Variants of a minibinder against a DPANN plasmid stabilization protein

The binder covered a face of β-strands on the target, a plasmid stabilization protein from the DPANN group, and reached over neighbouring loops to adjacent helices. This surface had a hydrophobic middle and a largely charged rim.

Target sequence: MFFGKEVRILLKDKAKESYLELKKRKDGEAKSILNSIERIKTILKDNPQYGDPIPKRLIPKEFIKQGIQNLYRVELSNYWRMIYTIEGNKIEIFLFVLNIVDHKEYNKLFGYN

Starting binder, 77 residues: MVEEVLKTKNPEEIADFVIQIMSEMPNSKKLLKEALEIAKRAEKLYPKLYGSIFRLLIRSLEKGPNGYVMPLDQLSD

Co-folded model of the target and the binder:
């Protein structure tokens, strides 16, 4: 809960696919990443602004087309990252997880080398 | 079902219902069509309070199965 507001965490798009794929894996890397997602979920329910805000100019155009107005990044285990957006009102906060990606996929998403 | 949901539920409950259909009934074309109608009408009923939230849910529904949302807590077993 954040300033008395319920935080709702939803998997969307590629994040949903990545999460389900991780759940199918039985190796230690996947288990470590899933454990870190659970830790981050707990943190984000208390503070949805815990991640690092991504400057608006750097938000990929595909998100802008969907109406995404803000973007956050938070580090998971094994150099994976969770990318999310928040939308709130005076009653509650919705947190949409847009991507769960490894280091390589993260760099591709934002055009980093 | 559309009218009953809109008449009997507050905007938080309407959002929950739409999300539940996308996550639990992703193969029911009828329910998903009704959820989209509910979300569109709810956006107009609660434009200031929930407008941005219902707009994102509408986008998820319109994108089809790849866009449907799922609560992170749903797979915690």
């Amino acid at each position: 809960m954040f300033f008395g507001k319920e935080v709702r965490i939803l998997l969307k798009d590629k994040a949903k696919e990545s999460y389900l794929e991780l759940k199918k894996r039985k190796d230690g890397e996947a288990k470590s990443i899933l454990n870190s997602i659970e830790r981050i979920k707990t943190i984000l329910k208390d503070n949805p602004q815990y991640g690092d805000p991504i400057p608006k100019r750097l938000i990929p155009k595909e998100f802008i087309k969907q109406g995404i107005q803000n973007l956050y990044r938070v580090e998971l285990s094994n150099y994976w990252r969770m990318i999310y957006t928040i939308e709130g009102n005076k009653i509650e906060i919705f947190l949409f997880v847009l991507n769960i990606v490894d280091h390589k996929e993260y760099n591709k998403l934002f055009g980093y080398n | 079902m559309v009218e009953e949901v809109l008449k009997t539920k507050n905007p938080e409950e309407i959002a929950d219902f739409v999300i539940q259909i996308m996550s639990e009934m992703p193969n029911s074309k009828k329910l998903l069509k009704e959820a989209l109608e509910i979300a569109k009408r709810a956006e107009k009923l609660y434009p200031k309070l929930y407008g941005s939230i219902f707009r994102l849910l509408i986008r998820s529904l319109e994108k089809g199965p790849n866009g449907y949302v799922m609560p992170l807590d749903q797979l915690s077993d």

At the start, binder I19 in helix 2, I53, L56 and L57 in helix 4, and V69 in a short strand lay over target L10, F94 and F96. The backbones of binder M70 and L72 paired with those of target L11 and I9. All structures and outcomes here were computed, and none was measured. Each design was made from the current lead and ranked against it.

With I19L and Y50W, the predicted hold of the binder on the target loosened greatly. In the starting design, binder I19 had rested against target L10 and F94, while Y50 lay along target N89 and hydrogen-bonded to E92. The variant could not be placed reliably. Leucine branches differently from isoleucine, and tryptophan adds bulk while giving up the tyrosine hydroxyl, so either mutation could have spoiled the fit. Neither was kept.

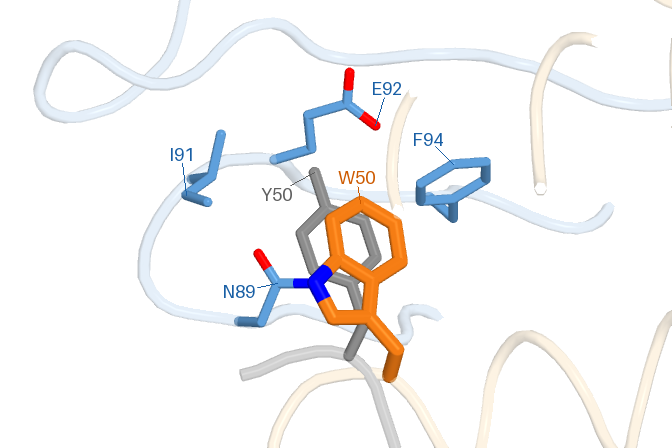
Y50W near target N89, I91, E92 and F94, with the old side chain gray, the new one orange and target residues blue. Each close-up shows one of several predicted models, with close polar atoms joined by dashes; the discussion ignores those that don't recur across predictions.

With I53V, the computed affinity of the binder for the target stayed about where it was. Valine kept the contact that isoleucine had made with target F94 and also touched E87. A slightly smaller β-branched side chain apparently covered the aromatic ring well enough, but it offered no advantage, and I53 stayed.

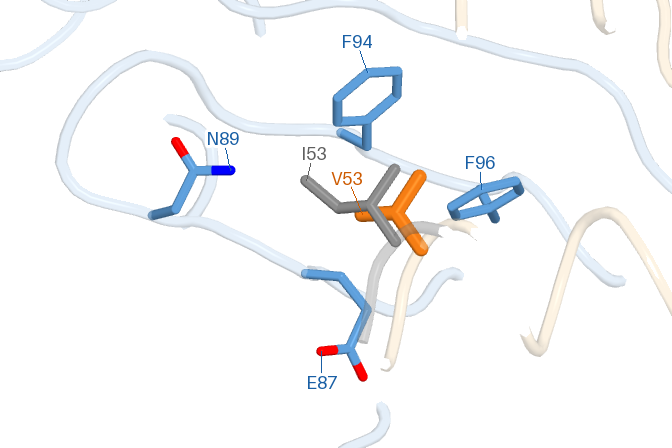
I53V beside target E87, N89, F94 and F96.

S60F in the binder was expected to lower affinity for the target sharply. The serine, in helix 4, had hydrogen-bonded to target K12, and with phenylalanine no dependable complex emerged. Losing the hydroxyl and pushing a large ring toward a polar edge of the site may both have contributed. The starting design remained the current lead.

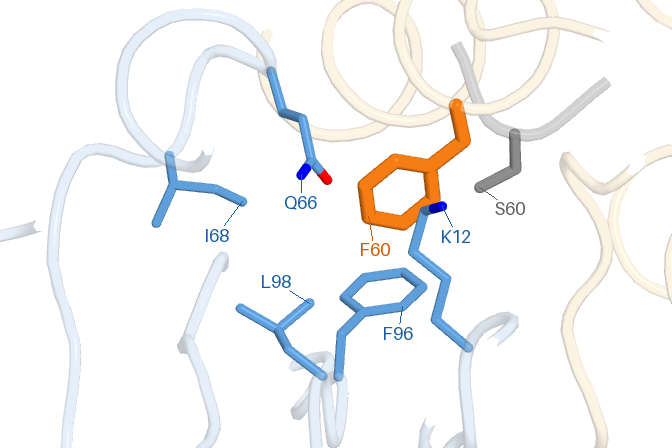
S60F among target K12, Q66, I68, F96 and L98.

With Y68T, the modelled hold on the target tightened greatly. Tyrosine in this binder loop had made a backbone hydrogen bond to target K16. Threonine hydrogen-bonded to K16 and also paired backbone to backbone with target D13. Nearby, binder S60 gained a hydrogen bond to target D13 and binder L56 settled against target K12, although binder P65 lost its bond to K16 and V69 left L10. The smaller residue probably let the loop sit closer to the end of the target strand. This design became the current lead.

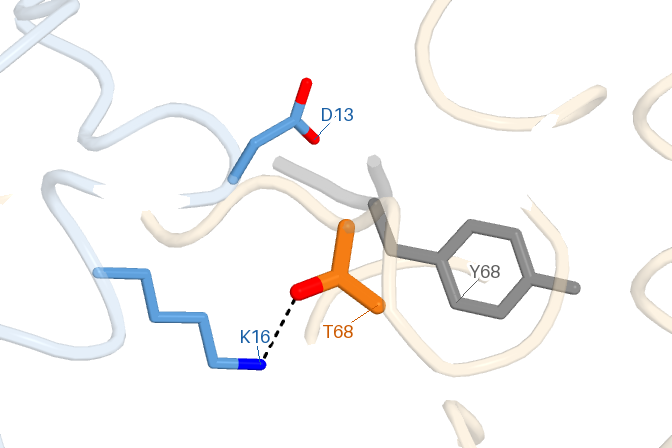
Y68T next to target D13 and K16.

With K63G, predicted affinity fell. The lysine, late in helix 4, had lain against target D13 and formed a salt bridge with it, despite the like charge of target K12 nearby. Glycine made no lasting contact, and binder E12 also drew away from target E92. The lost ion pair was a plausible cause, as was the poor helix propensity of glycine. K63 was retained.

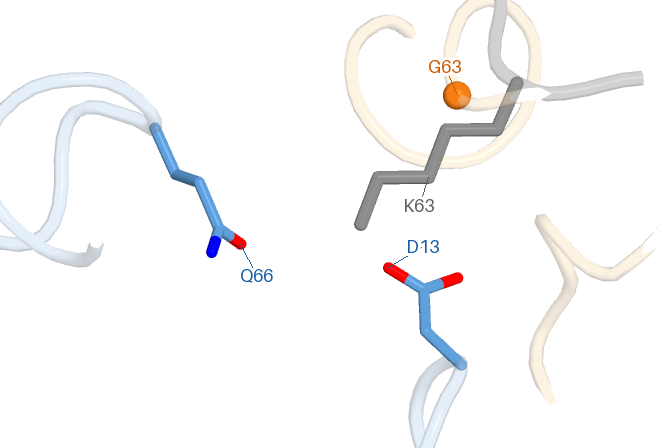
K63G with target D13 and Q66.

K63Y and D73K together were expected to lower affinity severely. The variant had no trustworthy bound arrangement. Tyrosine could not have preserved the salt bridge from binder K63 to target D13. Binder D73 only grazed target K41 in the current lead, but a lysine there would have brought positive charge toward a basic helix. The two effects could not be separated, and both mutations were dropped.

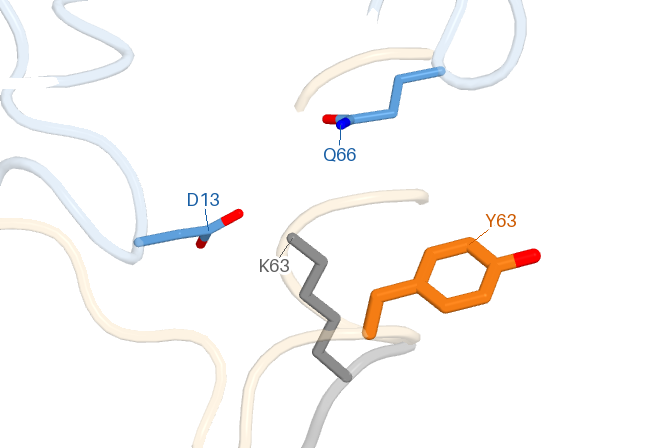
K63Y laid onto the earlier design's pose, near target D13 and Q66.

With L49Y and S52K, the computed hold became much looser. Binder L49 had nestled against the target loop of N89, K90 and I91, with a backbone hydrogen bond to N89, whereas tyrosine touched only K90. At position 52, lysine still lay against target E87 but traded the serine's hydrogen bond to it for one to target Q69. Binder Y50 also lost its packing against target E92 and F94. One or both larger side chains may have shifted this end of helix 4, and the current lead was unchanged.

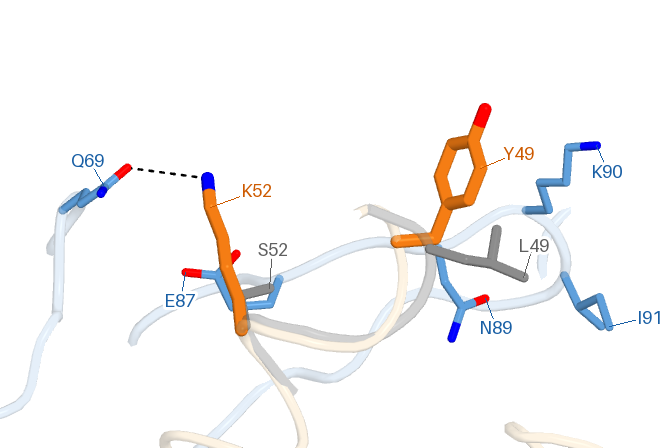
L49Y and S52K beside target Q69, E87, N89, K90 and I91.

With M70W, the modelled affinity fell steeply. Methionine in the binder strand had paired its backbone with target L11 and laid its side chain across target K16 and L20. No reliable placement was obtained with tryptophan, so the cause was uncertain. A rigid indole may adapt less readily to that helix surface than flexible methionine does. M70 stayed.

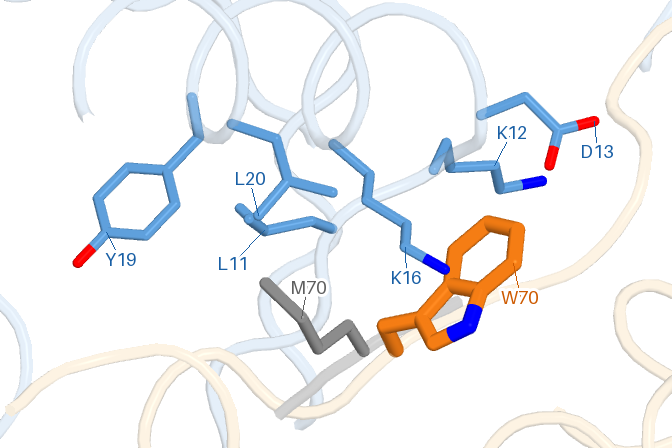
M70W among target L11, K12, D13, K16, Y19 and L20.

T68K with L72D was expected to weaken binding greatly. Binder T68 had tied the loop to target D13 and K16. Binder L72, in helix 5, had paired with the backbone of target I9 and fitted among I9, L11, Y19 and K41. The variant found no well-defined position on the target. A carboxylate would probably be costly in that largely hydrophobic pocket, and a lysine at 68 could be repelled by target K16, but neither was tested alone. The pair was discarded.

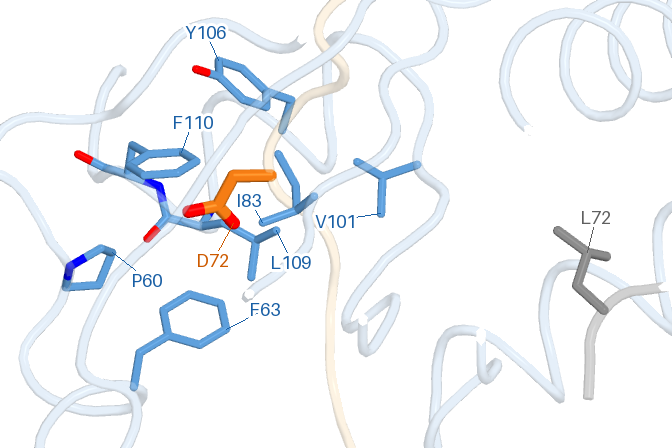
L72D laid onto the earlier design's pose, with target P60, F63, I83, V101, Y106, L109 and F110 drawn.

With L49E, the predicted hold was essentially unchanged. Glutamate gave up the leucine's packing against target N89, K90 and I91, and binder Y50 no longer rested on target E92, but the backbone hydrogen bond to N89 survived. This suggested that backbone placement at 49 mattered more than a hydrophobic side chain. The current lead kept L49.

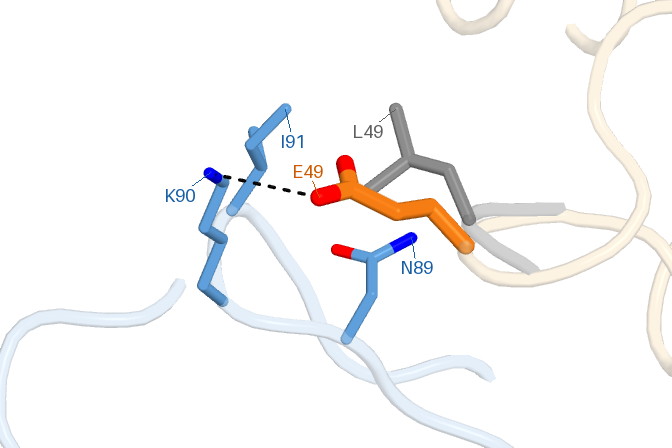
L49E by target N89, K90 and I91.

With I53F and S60K, computed affinity dropped a long way. Binder I53 had sat on target F94, and S60 had hydrogen-bonded to target K12 and D13. The new complex was too uncertain for its contacts to be read. Phenylalanine may have been too large for a site where isoleucine and valine both served, and lysine replaced a short hydroxyl side chain with a long cation beside target K12. Neither was carried forward.

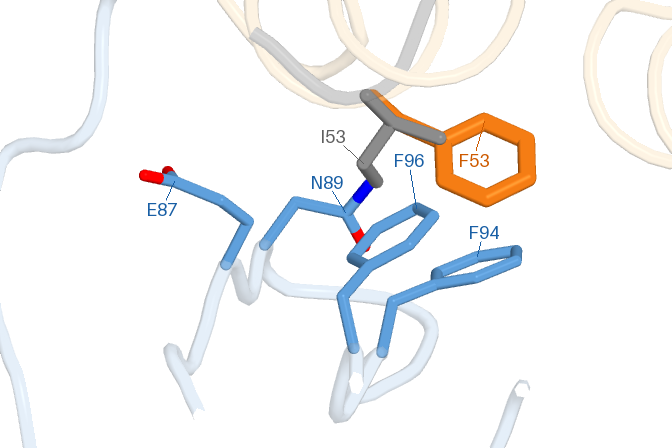
I53F laid onto the earlier design's pose, near target E87, N89, F94 and F96.

L57F and R59S in the binder were expected to raise affinity for the target. Leucine at 57 had touched target F96, while phenylalanine reached both F96 and L10. Arginine at 59 had only brushed target K12, K65 and Q66, whereas serine hydrogen-bonded to K12 and sat against Q66. Fuller cover of the hydrophobic middle and removal of a positive charge near target lysines were both reasonable explanations, with their shares unknown. The design became the current lead, carrying both mutations along with Y68T.

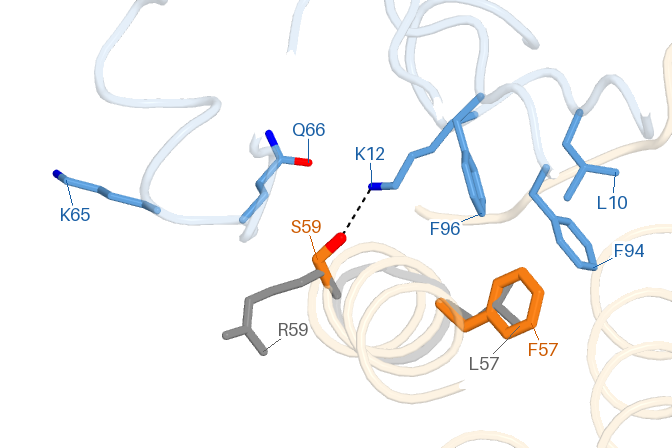
L57F and R59S with target L10, K12, K65, Q66, F94 and F96.

With E12K and D77Q, the modelled hold tightened. Binder E12, in helix 2, had faced the like charge of target E92. Lysine turned that into a salt bridge and also lay against target I91, though it came near target R8. At the binder's C-terminus, D77 had made no persistent contact, and glutamine only skimmed target K23. Elsewhere, binder D73 gained a salt bridge to target K41 and binder V69 returned to target L10, while F57 left L10 and Y50 lost some packing. The charge reversal at 12 looked the likelier cause, but it was not isolated. Both mutations entered the current lead.

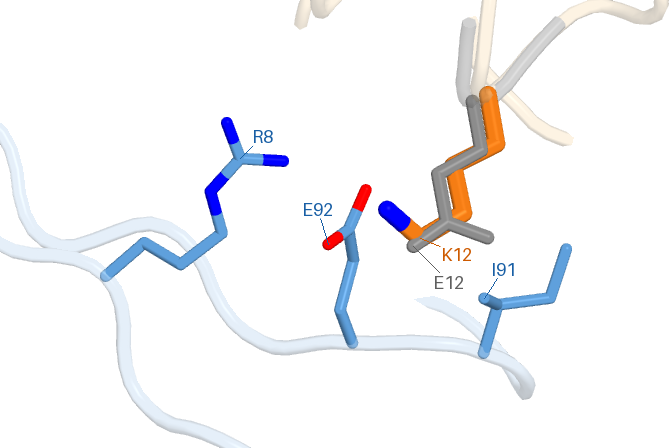
Binder E12K beside target R8, I91 and E92.

With K12E and S60A in the binder, predicted affinity fell. Restoring glutamate replaced the salt bridge to target E92 with a like-charge approach. Alanine at 60 touched target K12 but could not make the serine's hydrogen bonds to K12 and D13. Binder Y50 and F57 recovered packing on target E92 and L10 respectively, which apparently did not make up for the polar losses. The design was set aside.

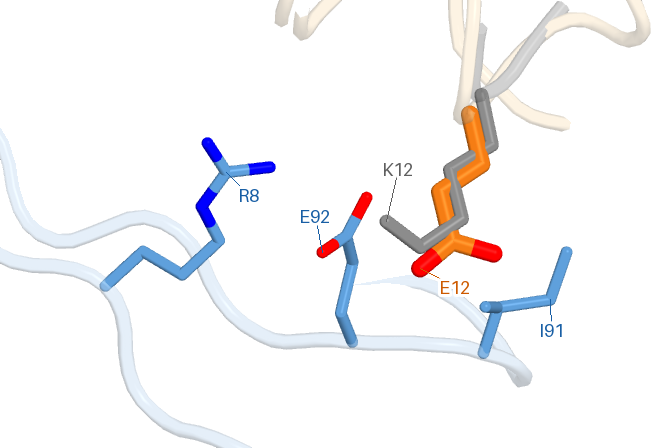
Binder K12E beside target R8, I91 and E92.

S60E and D73N were expected to reduce affinity greatly. Glutamate at 60 formed a salt bridge with target K12, but it lost the serine's hydrogen bonds and brought its charge close to target D13. Binder L56 shifted from target K12 and I68 toward E87. At 73, the aspartate's salt bridges to target K41 and K45 gave way to a glancing contact between asparagine and K41. Either site could have accounted for the decline, and S60 and D73 were kept.

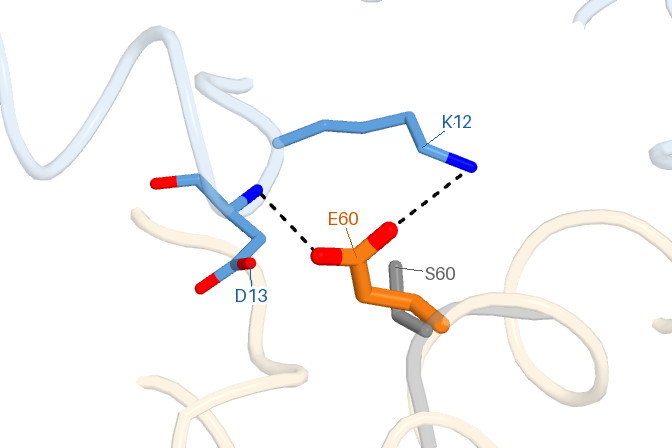
S60E next to target K12 and D13.

With L49Q, the computed hold was much the same. Like glutamate before it, glutamine preserved the backbone hydrogen bond to target N89 without the leucine's packing on that loop. Binder L72 also lost touch with target I37. The result supported the idea that position 49 could accept a flexible polar side chain, but the current lead stayed as it was.

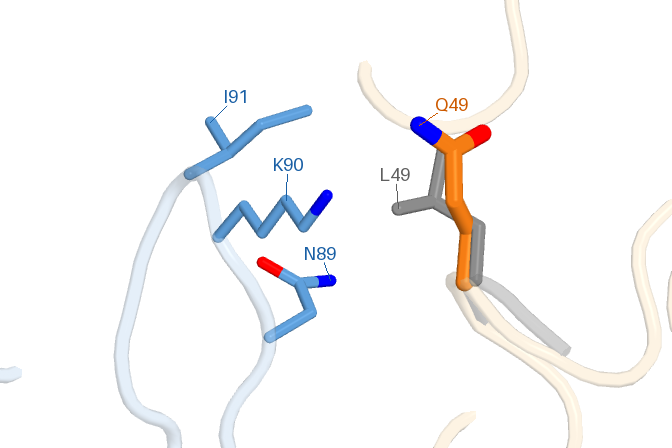
L49Q by target N89, K90 and I91.

With T68Y and M70W, the modelled affinity fell. Tyrosine at 68 lost the threonine's hydrogen bonds to target D13 and K16 and made only faint contact with target L11, K12 and K16. Tryptophan at 70 kept both the backbone pairing with target L11 and the packing on K16, so the indole could be accommodated in this setting. Binder L56, L72 and L75 lost contact with target I68, I37 and L20 respectively. The loosened loop was consistent with the decline, but the contacts did not explain why this pair fared less badly than M70W alone had in an earlier lead. Neither mutation was adopted.

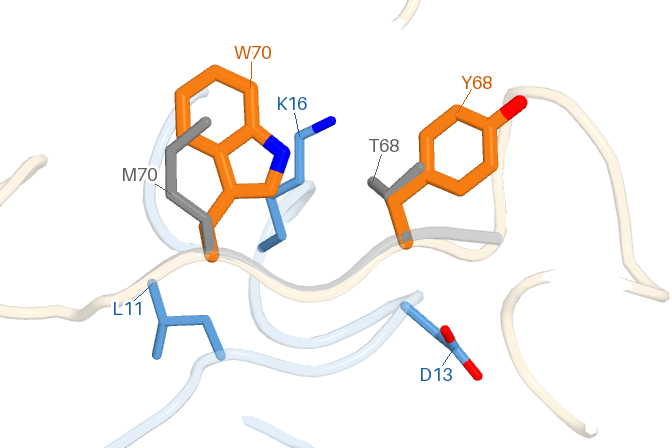
T68Y and M70W with target L11, D13 and K16.

The best design of the series carried E12K, L57F, R59S, Y68T and D77Q. It was predicted to bind far better than the start, and its interface was modelled with confidence.

Final binder: MVEEVLKTKNPKEIADFVIQIMSEMPNSKKLLKEALEIAKRAEKLYPKLYGSIFRLFISSLEKGPNGTVMPLDQLSQ

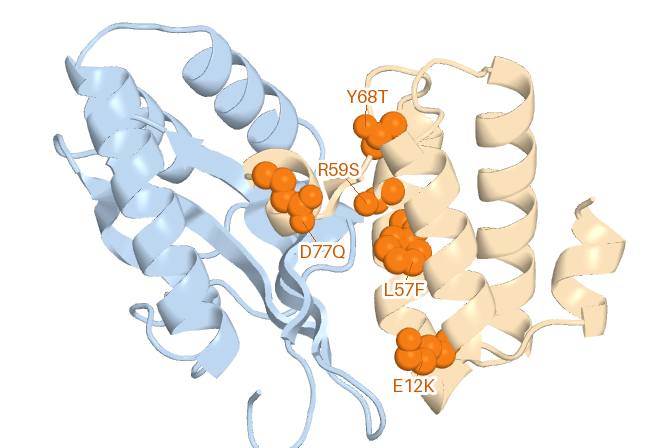
The whole final complex, with the target pale blue, the binder pale orange and the side chains that differ from the start as orange spheres.

Against this target, the predictions favored a binder that covered target L10, F94 and F96 with hydrophobic side chains, supplied by I19, I53, L56, F57, V69 and P71. Valine also served at 53. Along the edge of the site, they favored backbone pairing from binder T68, M70 and L72 to target D13, L11 and I9. Threonine in place of tyrosine at 68 was the one gain traced to a single mutation. Methionine was preferred to tryptophan at 70, and leucine at 72 occupied the pocket beside target Y19.

Around the rim, the predictions favored small hydrogen-bonding residues at binder 52, 59 and 60, together with complementary charges: binder K12 against target E92, K63 against target D13, and D73 against target K41 and K45. Position 49 accepted leucine, glutamate or glutamine, each keeping the backbone bond to target N89. The clearest things to avoid were phenylalanine at 60, glycine at 63, tyrosine at 68 and tryptophan at 70. On the weaker evidence of paired mutations, the predictions also disfavored other replacements for S60, added bulk at 49, 50, 52 or 53, a charge at 72, and loss of the acid at 73.